# A minibinder for a thioredoxin domain-containing protein

The target was a thioredoxin domain-containing protein from Persephonella, possibly just one domain of it.

Target sequence: MVNVNKVVIELLYKNGCPACIDIIEMVKSILAELGDYSDSIDFVTLDLFKDNERVVELGMYKCPSLAINGTVHYVGTKPTKEELKNLIVCELSKLLDIKAENR

Starting binder: SDEEDEDIEMLKMIIEAVKYFKEKARKGEIKSKEKAKKLIKMFLDAENELNVDDEELKEELREELKELWDVVESIDD

Backbone model:
């Protein structure tokens, strides 16, 4: 059976960053709105110390920084929920089109 | 401003990260010279992008990065 590829959301996170907390809550809310489609989405927080190689690869020099499928959309700024949902849905739609073609 | 305060805290976190990687390098725990050099370059670029008006803090970062670079250069590949 074909394994499902996922939309990957990566957030550079640090303790004491209110914008980071706001983004986490925003992502959770969006995933709840997407229902079963959220099974095709991974949300990962990155730590500058433990995840240094990935953080450097992405160019995330400031918290919060947010990438979707390896493309950094925000560095040191917070999206609106509407902006973030639109980005996630766009990538999810591409993924689902690919899956439909491969079946 | 609140934005400058966040940039100051970010710069302080970067300094702590450089100190951490410097200690790892001294213990022989750095796997790749080239990846370590990329990390140093990113933190130099970050210093230029952050809005921090504290020259002592910037100098601390630059000194720590130079020390890390020297340790990384001494690594046998």
């Amino acid at each position: 059976m074909v394994n499902v590829n996922k939309v990957v959301i990566e957030l550079l996170y640090k303790n004491g960053c209110p914008a980071c907390i706001d983004i986490i809550e925003m992502v959770k809310s969006i995933l709840a709105e997407l229902g079963d489609y959220s099974d095709s989405i991974d949300f990962v927080t990155l730590d500058l110390f433990k995840d240094n190689e990935r953080v450097v690869e992405l160019g995330m020099y400031k918290c919060p920084s947010l990438a979707i499928n390896g493309t950094v959309h925000y560095v040191g700024t917070k999206p609106t929920k509407e902006e973030l949902k639109n980005l996630i849905v766009c990538e999810l739609s591409k993924l689902l089109d690919i899956k439909a073609e491969n079946r | 401003s609140d934005e400058e305060d966040e940039d100051i805290e970010m710069l302080k976190m970067i300094i702590e990260a450089v100190k951490y990687f410097k200690e790892k390098a001294r213990k022989g725990e750095i796997k790749s010279k080239e990846k370590a050099k990329k990390l140093i370059k990113m933190f130099l670029d970050a210093e230029n992008e952050l809005n921090v008006d504290d020259e002592e803090l910037k100098e601390e970062l630059r000194e720590e990065l130079k020390e890390l670079w020297d340790v990384v250069e001494s690594i046998d590949d």

Every structure and effect described here came from computational prediction, not measurement.

## Contacts with the target's loops

Round 1 combined E16A and L50I. The binder's Glu16, in helix 1, grazed the target's Phe49, and its loop residue Leu50 rested on the target's Lys62. The predicted verdict was detrimental, so the starting design stayed. The variant had no reliable pose, which left its contacts unknown. Isoleucine branches closer to the backbone than leucine and may have fitted Lys62 less well.

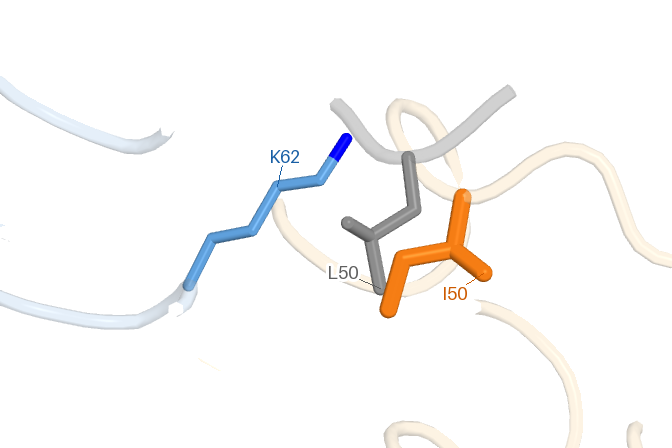
L50I near the target's Lys62, with the old side chain gray, the new one orange and target residues blue. Each close-up shows one of several predicted models, with close polar atoms joined by dashes; only those that persist from model to model count as bonds in the text.

Round 2 made Y20A and F21S in helix 1, where Tyr20 lay against the target's Phe49 and Phe21 against its Asn52. Predicted binding went down from the starting level, and the binder could not be placed with confidence. Removing two neighboring aromatic rings probably cost much of the packing surface there.

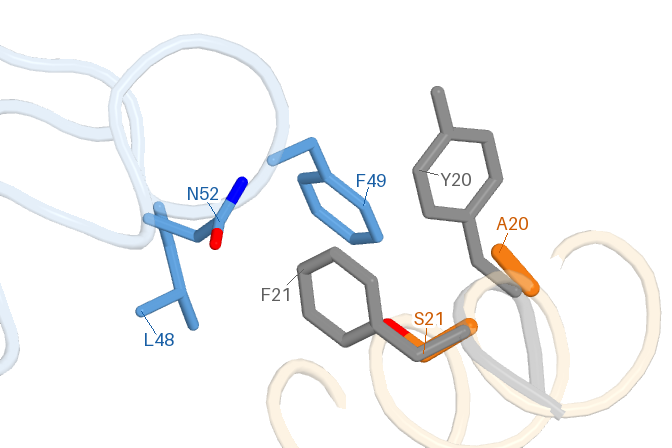
Y20A and F21S laid onto the earlier design's pose, with the target's Leu48, Phe49 and Asn52.

Round 3 paired E6R with D7N in helix 1. Glu6 brushed the target's Lys14 and Pro18, while Asp7 formed a salt bridge with its Lys62. The modelled interaction lost strength against the starting design, and its geometry was uncertain. Neutral asparagine cannot form a salt bridge, and arginine added positive charge near target lysines, so either edit could have hurt.

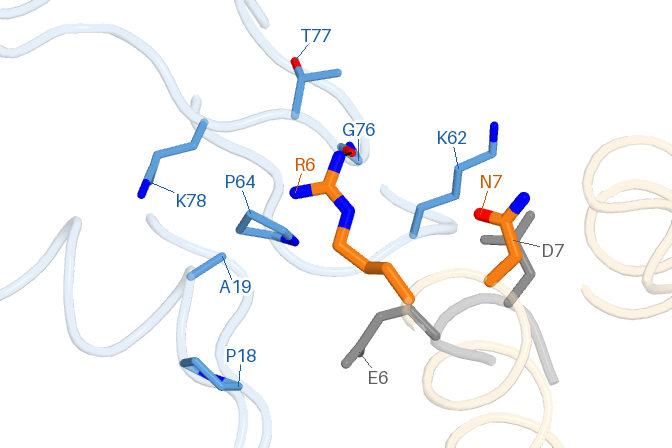
E6R and D7N, with target residues including Pro18, Ala19 and Lys62.

## Helix 2 and the middle of helix 1

Round 4 tested K35G and E49D in helix 2. Lys35 packed against the target's Glu53 and formed a salt bridge with it, and the binder's Glu49 leaned on the target's Tyr61. The pair was computed to be detrimental, with no dependable pose. Glycine removed the charge pairing and tends to destabilize helices, while the shorter aspartate may have suited Tyr61 less well.

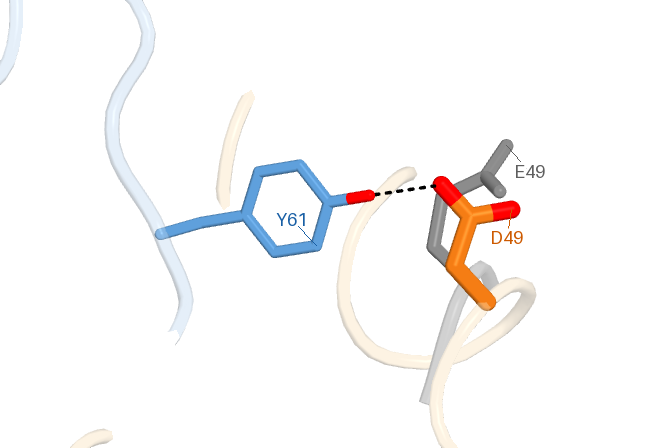
E49D beside the target's Tyr61.

Round 5 introduced A17N and K38A. Ala17, in helix 1, sat against the target's Leu48 and Phe49, and Lys38, in helix 2, just reached its Val56. Expected binding moved downward from the starting design, and no clear arrangement emerged. A larger, polar asparagine was plausibly a poor match for two hydrophobic neighbors.

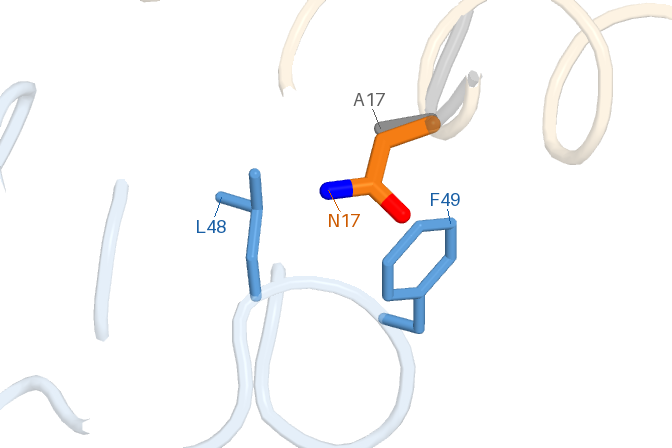
A17N laid onto the earlier design's pose, with the target's Leu48 and Phe49.

Round 6 made E9Q and A17M in helix 1. Glu9 lightly touched the target's Lys14, and Ala17 met its Leu48 and Phe49. The predicted interaction was weaker than the starting one, again without a trustworthy pose. Methionine is hydrophobic, so its failure suggested that space at position 17 was limited, although losing the charge of Glu9 could also have mattered.

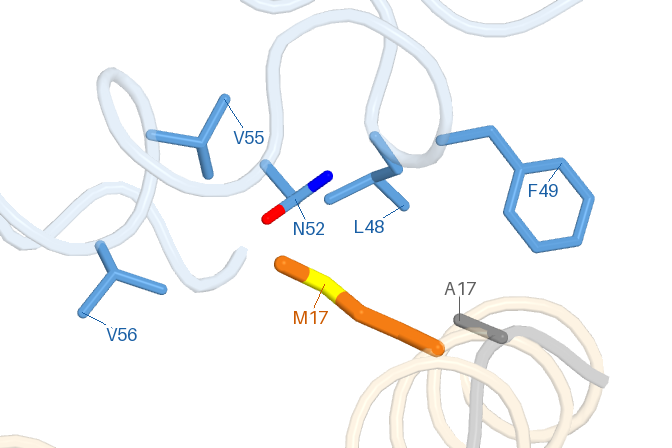
A17M among the target's Leu48, Phe49, Asn52, Val55 and Val56.

## Around the target's Leu48 and Tyr61

Round 7 combined I14L and V18A in helix 1. The binder's Ile14 only skimmed the target's Tyr61, and Val18 had no consistent target contact. The predicted verdict was strongly beneficial, and this became the best design so far.

Leu14 now grazed the target's Leu48, Ala18 still made no lasting contact, and the binder's Phe21 gained packing against the target's Phe49. These small changes hardly explained so large an effect. Leucine and alanine favor helices more than isoleucine and valine do, so helix 1 may have settled into a better fit.

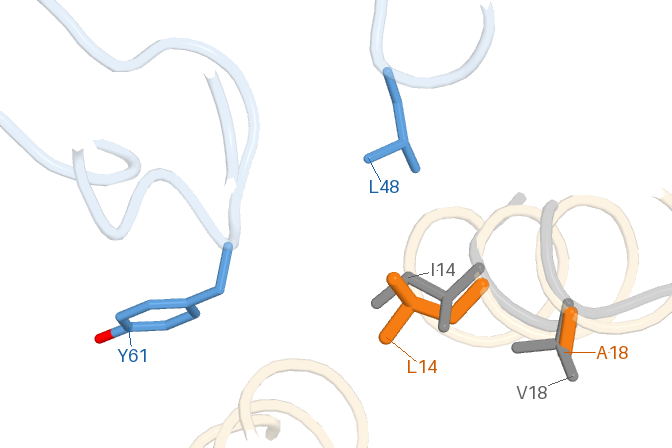
I14L and V18A, with the target's Leu48 and Tyr61.

Round 8 added M42L and L50F to that design. Met42, in helix 2, lay on the target's Val56 and Gly59, and Leu50 on its Lys62. Predicted binding rose sharply, and both edits were carried forward.

Leu42 kept the same partners, while Phe50 covered the target's Tyr61 as well as Lys62. Elsewhere, the binder's Met10 picked up contact with the target's Cys63, and Leu39 lost contact with its Asn52. A broad ring could plausibly span two side chains where leucine or isoleucine could not, but the less flexible residue at 42 may have shared the credit.

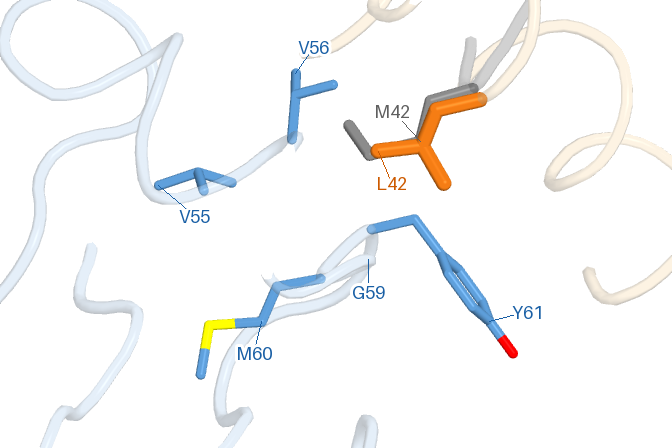
M42L, with the target's Val55, Val56, Gly59, Met60 and Tyr61.

Round 9 tried D7S and E49D. Asp7 held the salt bridge to the target's Lys62, and the binder's Glu49 packed against its Tyr61. The modelled interaction lost a great deal of strength against the best design so far.

Ser7 made no stable contact. Asp49 still packed on Tyr61, added a hydrogen bond to it and formed its own salt bridge with Lys62. Those additions evidently did not rescue the variant, perhaps because the bridge from position 7 was what anchored helix 1.

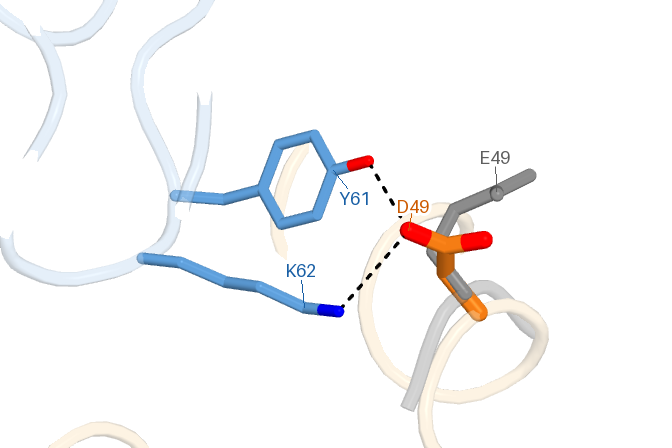
E49D, with the target's Tyr61 and Lys62.

## Facing the target's Phe49 and Val56

Round 10 paired E16R with L39V. Glu16 was at the edge of the target's Phe49, and Leu39, in helix 2, pressed on its Val56. The computed verdict was severely detrimental relative to the round 8 design, and the pose was unresolved. Valine may have been too short to reach Val56, though the charge reversal at 16 could not be excluded.

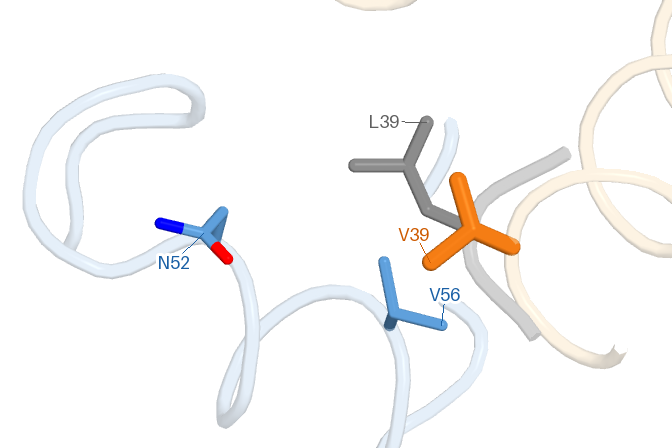
L39V, with the target's Asn52 and Val56.

Round 11 combined Y20R with L39V, changing the binder's contacts with the target's Phe49 and Val56, respectively. Expected binding fell steeply below the best design so far, with no convincing placement. Like alanine earlier, arginine offered no aromatic ring to Phe49. Yet L39V was common to this round and the previous one, so it might have accounted for both losses.

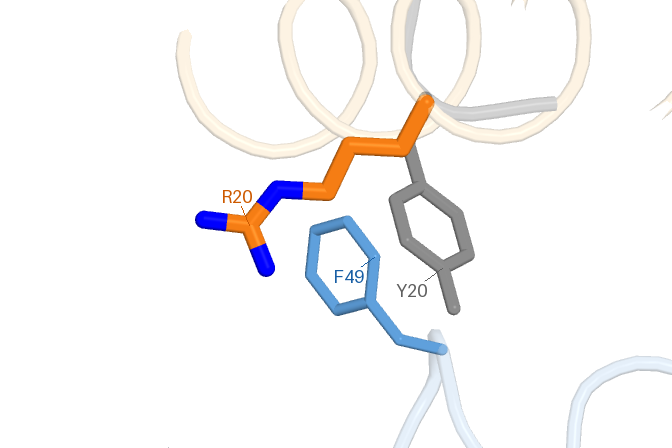
Y20R laid onto the earlier design's pose, beside the target's Phe49.

Round 12 made A17S and E49Q. Ala17 nestled against the target's Leu48 and Phe49, and the binder's Glu49 against its Tyr61. The predicted interaction was far weaker than that of the best design so far, and the contacts could not be assigned. Serine is small but polar, so position 17 seemed to need both small size and nonpolar character. Removing the charge at 49 may also have contributed.

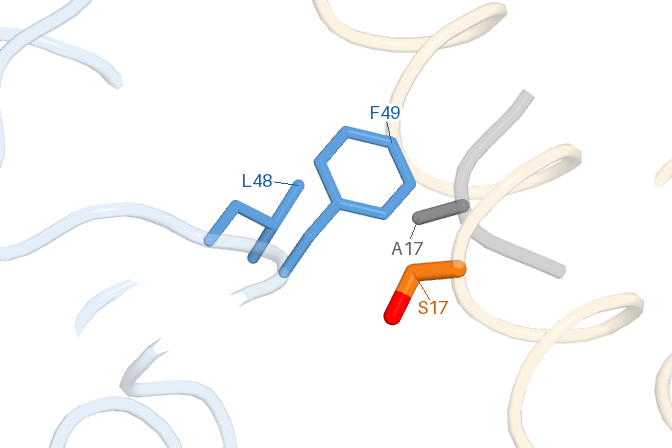
A17S against the target's Leu48 and Phe49.

Round 13 tested M13D and L39E. Met13, in helix 1, spanned the target's Lys14, Leu48 and Phe49, while Leu39 covered its Val56. The pair was predicted to be highly detrimental and gave no reliable pose. Both edits put carboxylates against largely nonpolar surfaces, where shedding their water would probably be costly.

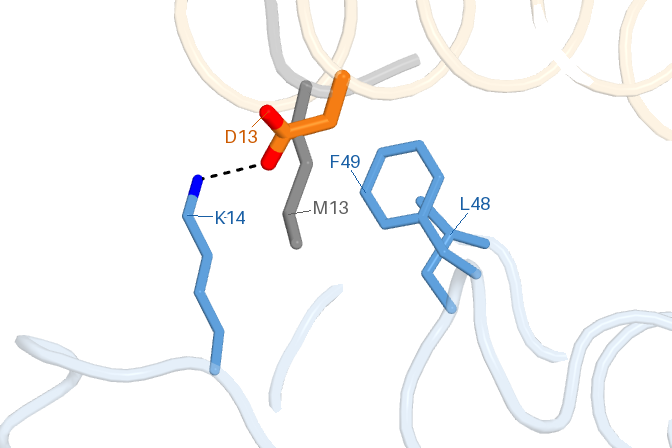
M13D, with the target's Lys14, Leu48 and Phe49.

Round 14 introduced D7L and L42S. Asp7 paired with the target's Lys62, and Leu42 lay over its Val56 and Gly59. Modelled binding dropped far below the round 8 design, and the binder's position was uncertain. Leucine, like asparagine and serine before it, could not supply a charge at 7. Serine at 42 probably lacked the hydrophobic bulk that methionine and leucine had provided.

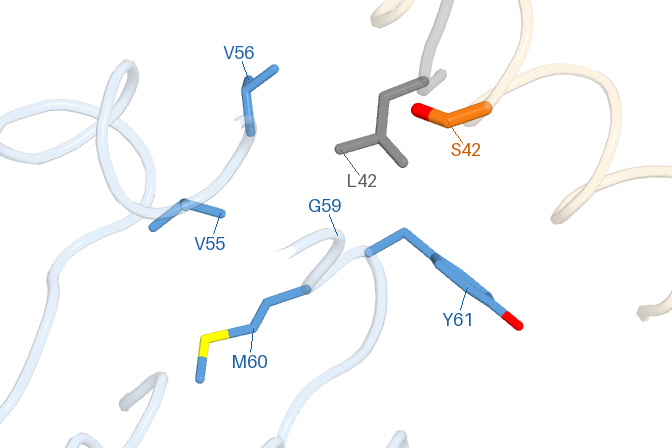
L42S, with the target's Val55, Val56, Gly59, Met60 and Tyr61.

## Along helix 2

Round 15 combined K38R and D45F. Lys38 made only glancing contact with the target's Val56, and Asp45 had no regular target partner. The predicted interaction gained strength over the best design so far, and both edits were kept.

Arg38 brushed the target's Val56 and Glu57, while Phe45 packed against its Tyr61. The new aromatic contact was the likelier source of the gain, although neither edit was tested alone.

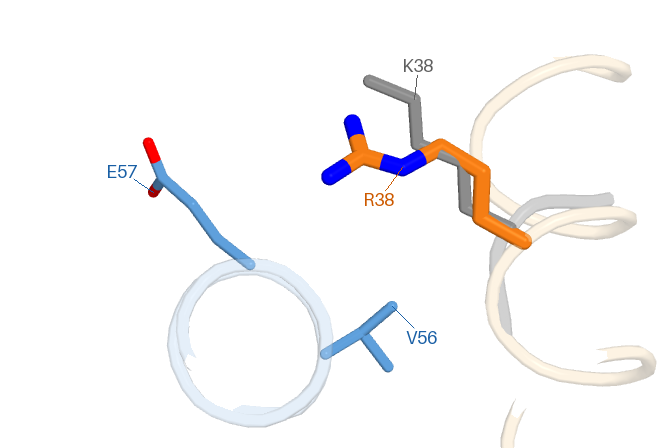
K38R, with the target's Val56 and Glu57.

Round 16 made K35R and L44R. Lys35 packed on the target's Glu53 and formed a salt bridge with it, whereas Leu44 had no persistent target contact. The computed verdict was essentially inconsequential, and the edits were not kept. Arg35 preserved both interactions, and Arg44 did not engage the target. Either basic side chain therefore seemed to serve at 35, where glycine apparently had not.

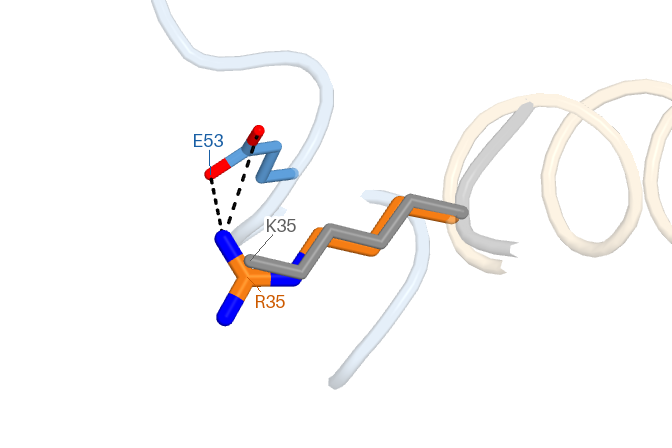
K35R beside the target's Glu53.

## The whole interface

The best design overall came from round 15 and carried I14L, V18A, K38R, M42L, D45F and L50F. It had a confidently modelled interface and was predicted to bind far better than the starting design.

Final binder: SDEEDEDIEMLKMLIEAAKYFKEKARKGEIKSKEKAKRLIKLFLFAENEFNVDDEELKEELREELKELWDVVESIDD

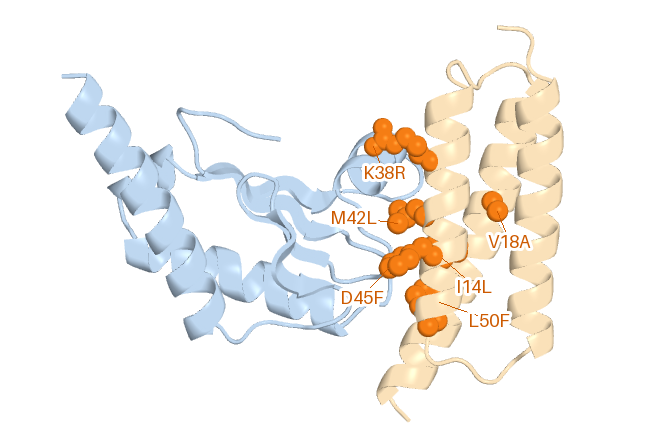
The final complex, with the target pale blue, the binder pale orange and side chains that differ from the start as orange spheres.

## What this target wants from a binder

The predictions favored hydrophobic coverage of two target patches. At the target's Leu48 and Phe49, the binder used Met13, a small nonpolar Ala17, and aromatic Tyr20, Phe21 and Phe43. Across the target's stretch from Val56 to Cys63, it used Leu39, Leu42 and Met10, with Phe45, Ala46, Glu49 and Phe50 gathered around Tyr61. The helix-friendly pair Leu14 and Ala18 was also favored, despite little direct contact.

Two charge pairs completed the predicted interface: an acid at binder position 7 for the target's Lys62, and lysine or arginine at 35 for its Glu53.

The predictions argued against losing either salt bridge, enlarging Ala17 or making it polar, stripping the rings at 20 and 21, shortening Leu39, replacing Glu49, or putting polar side chains at 13, 39 or 42. Because edits always came in pairs, each of these single-position preferences remained an inference.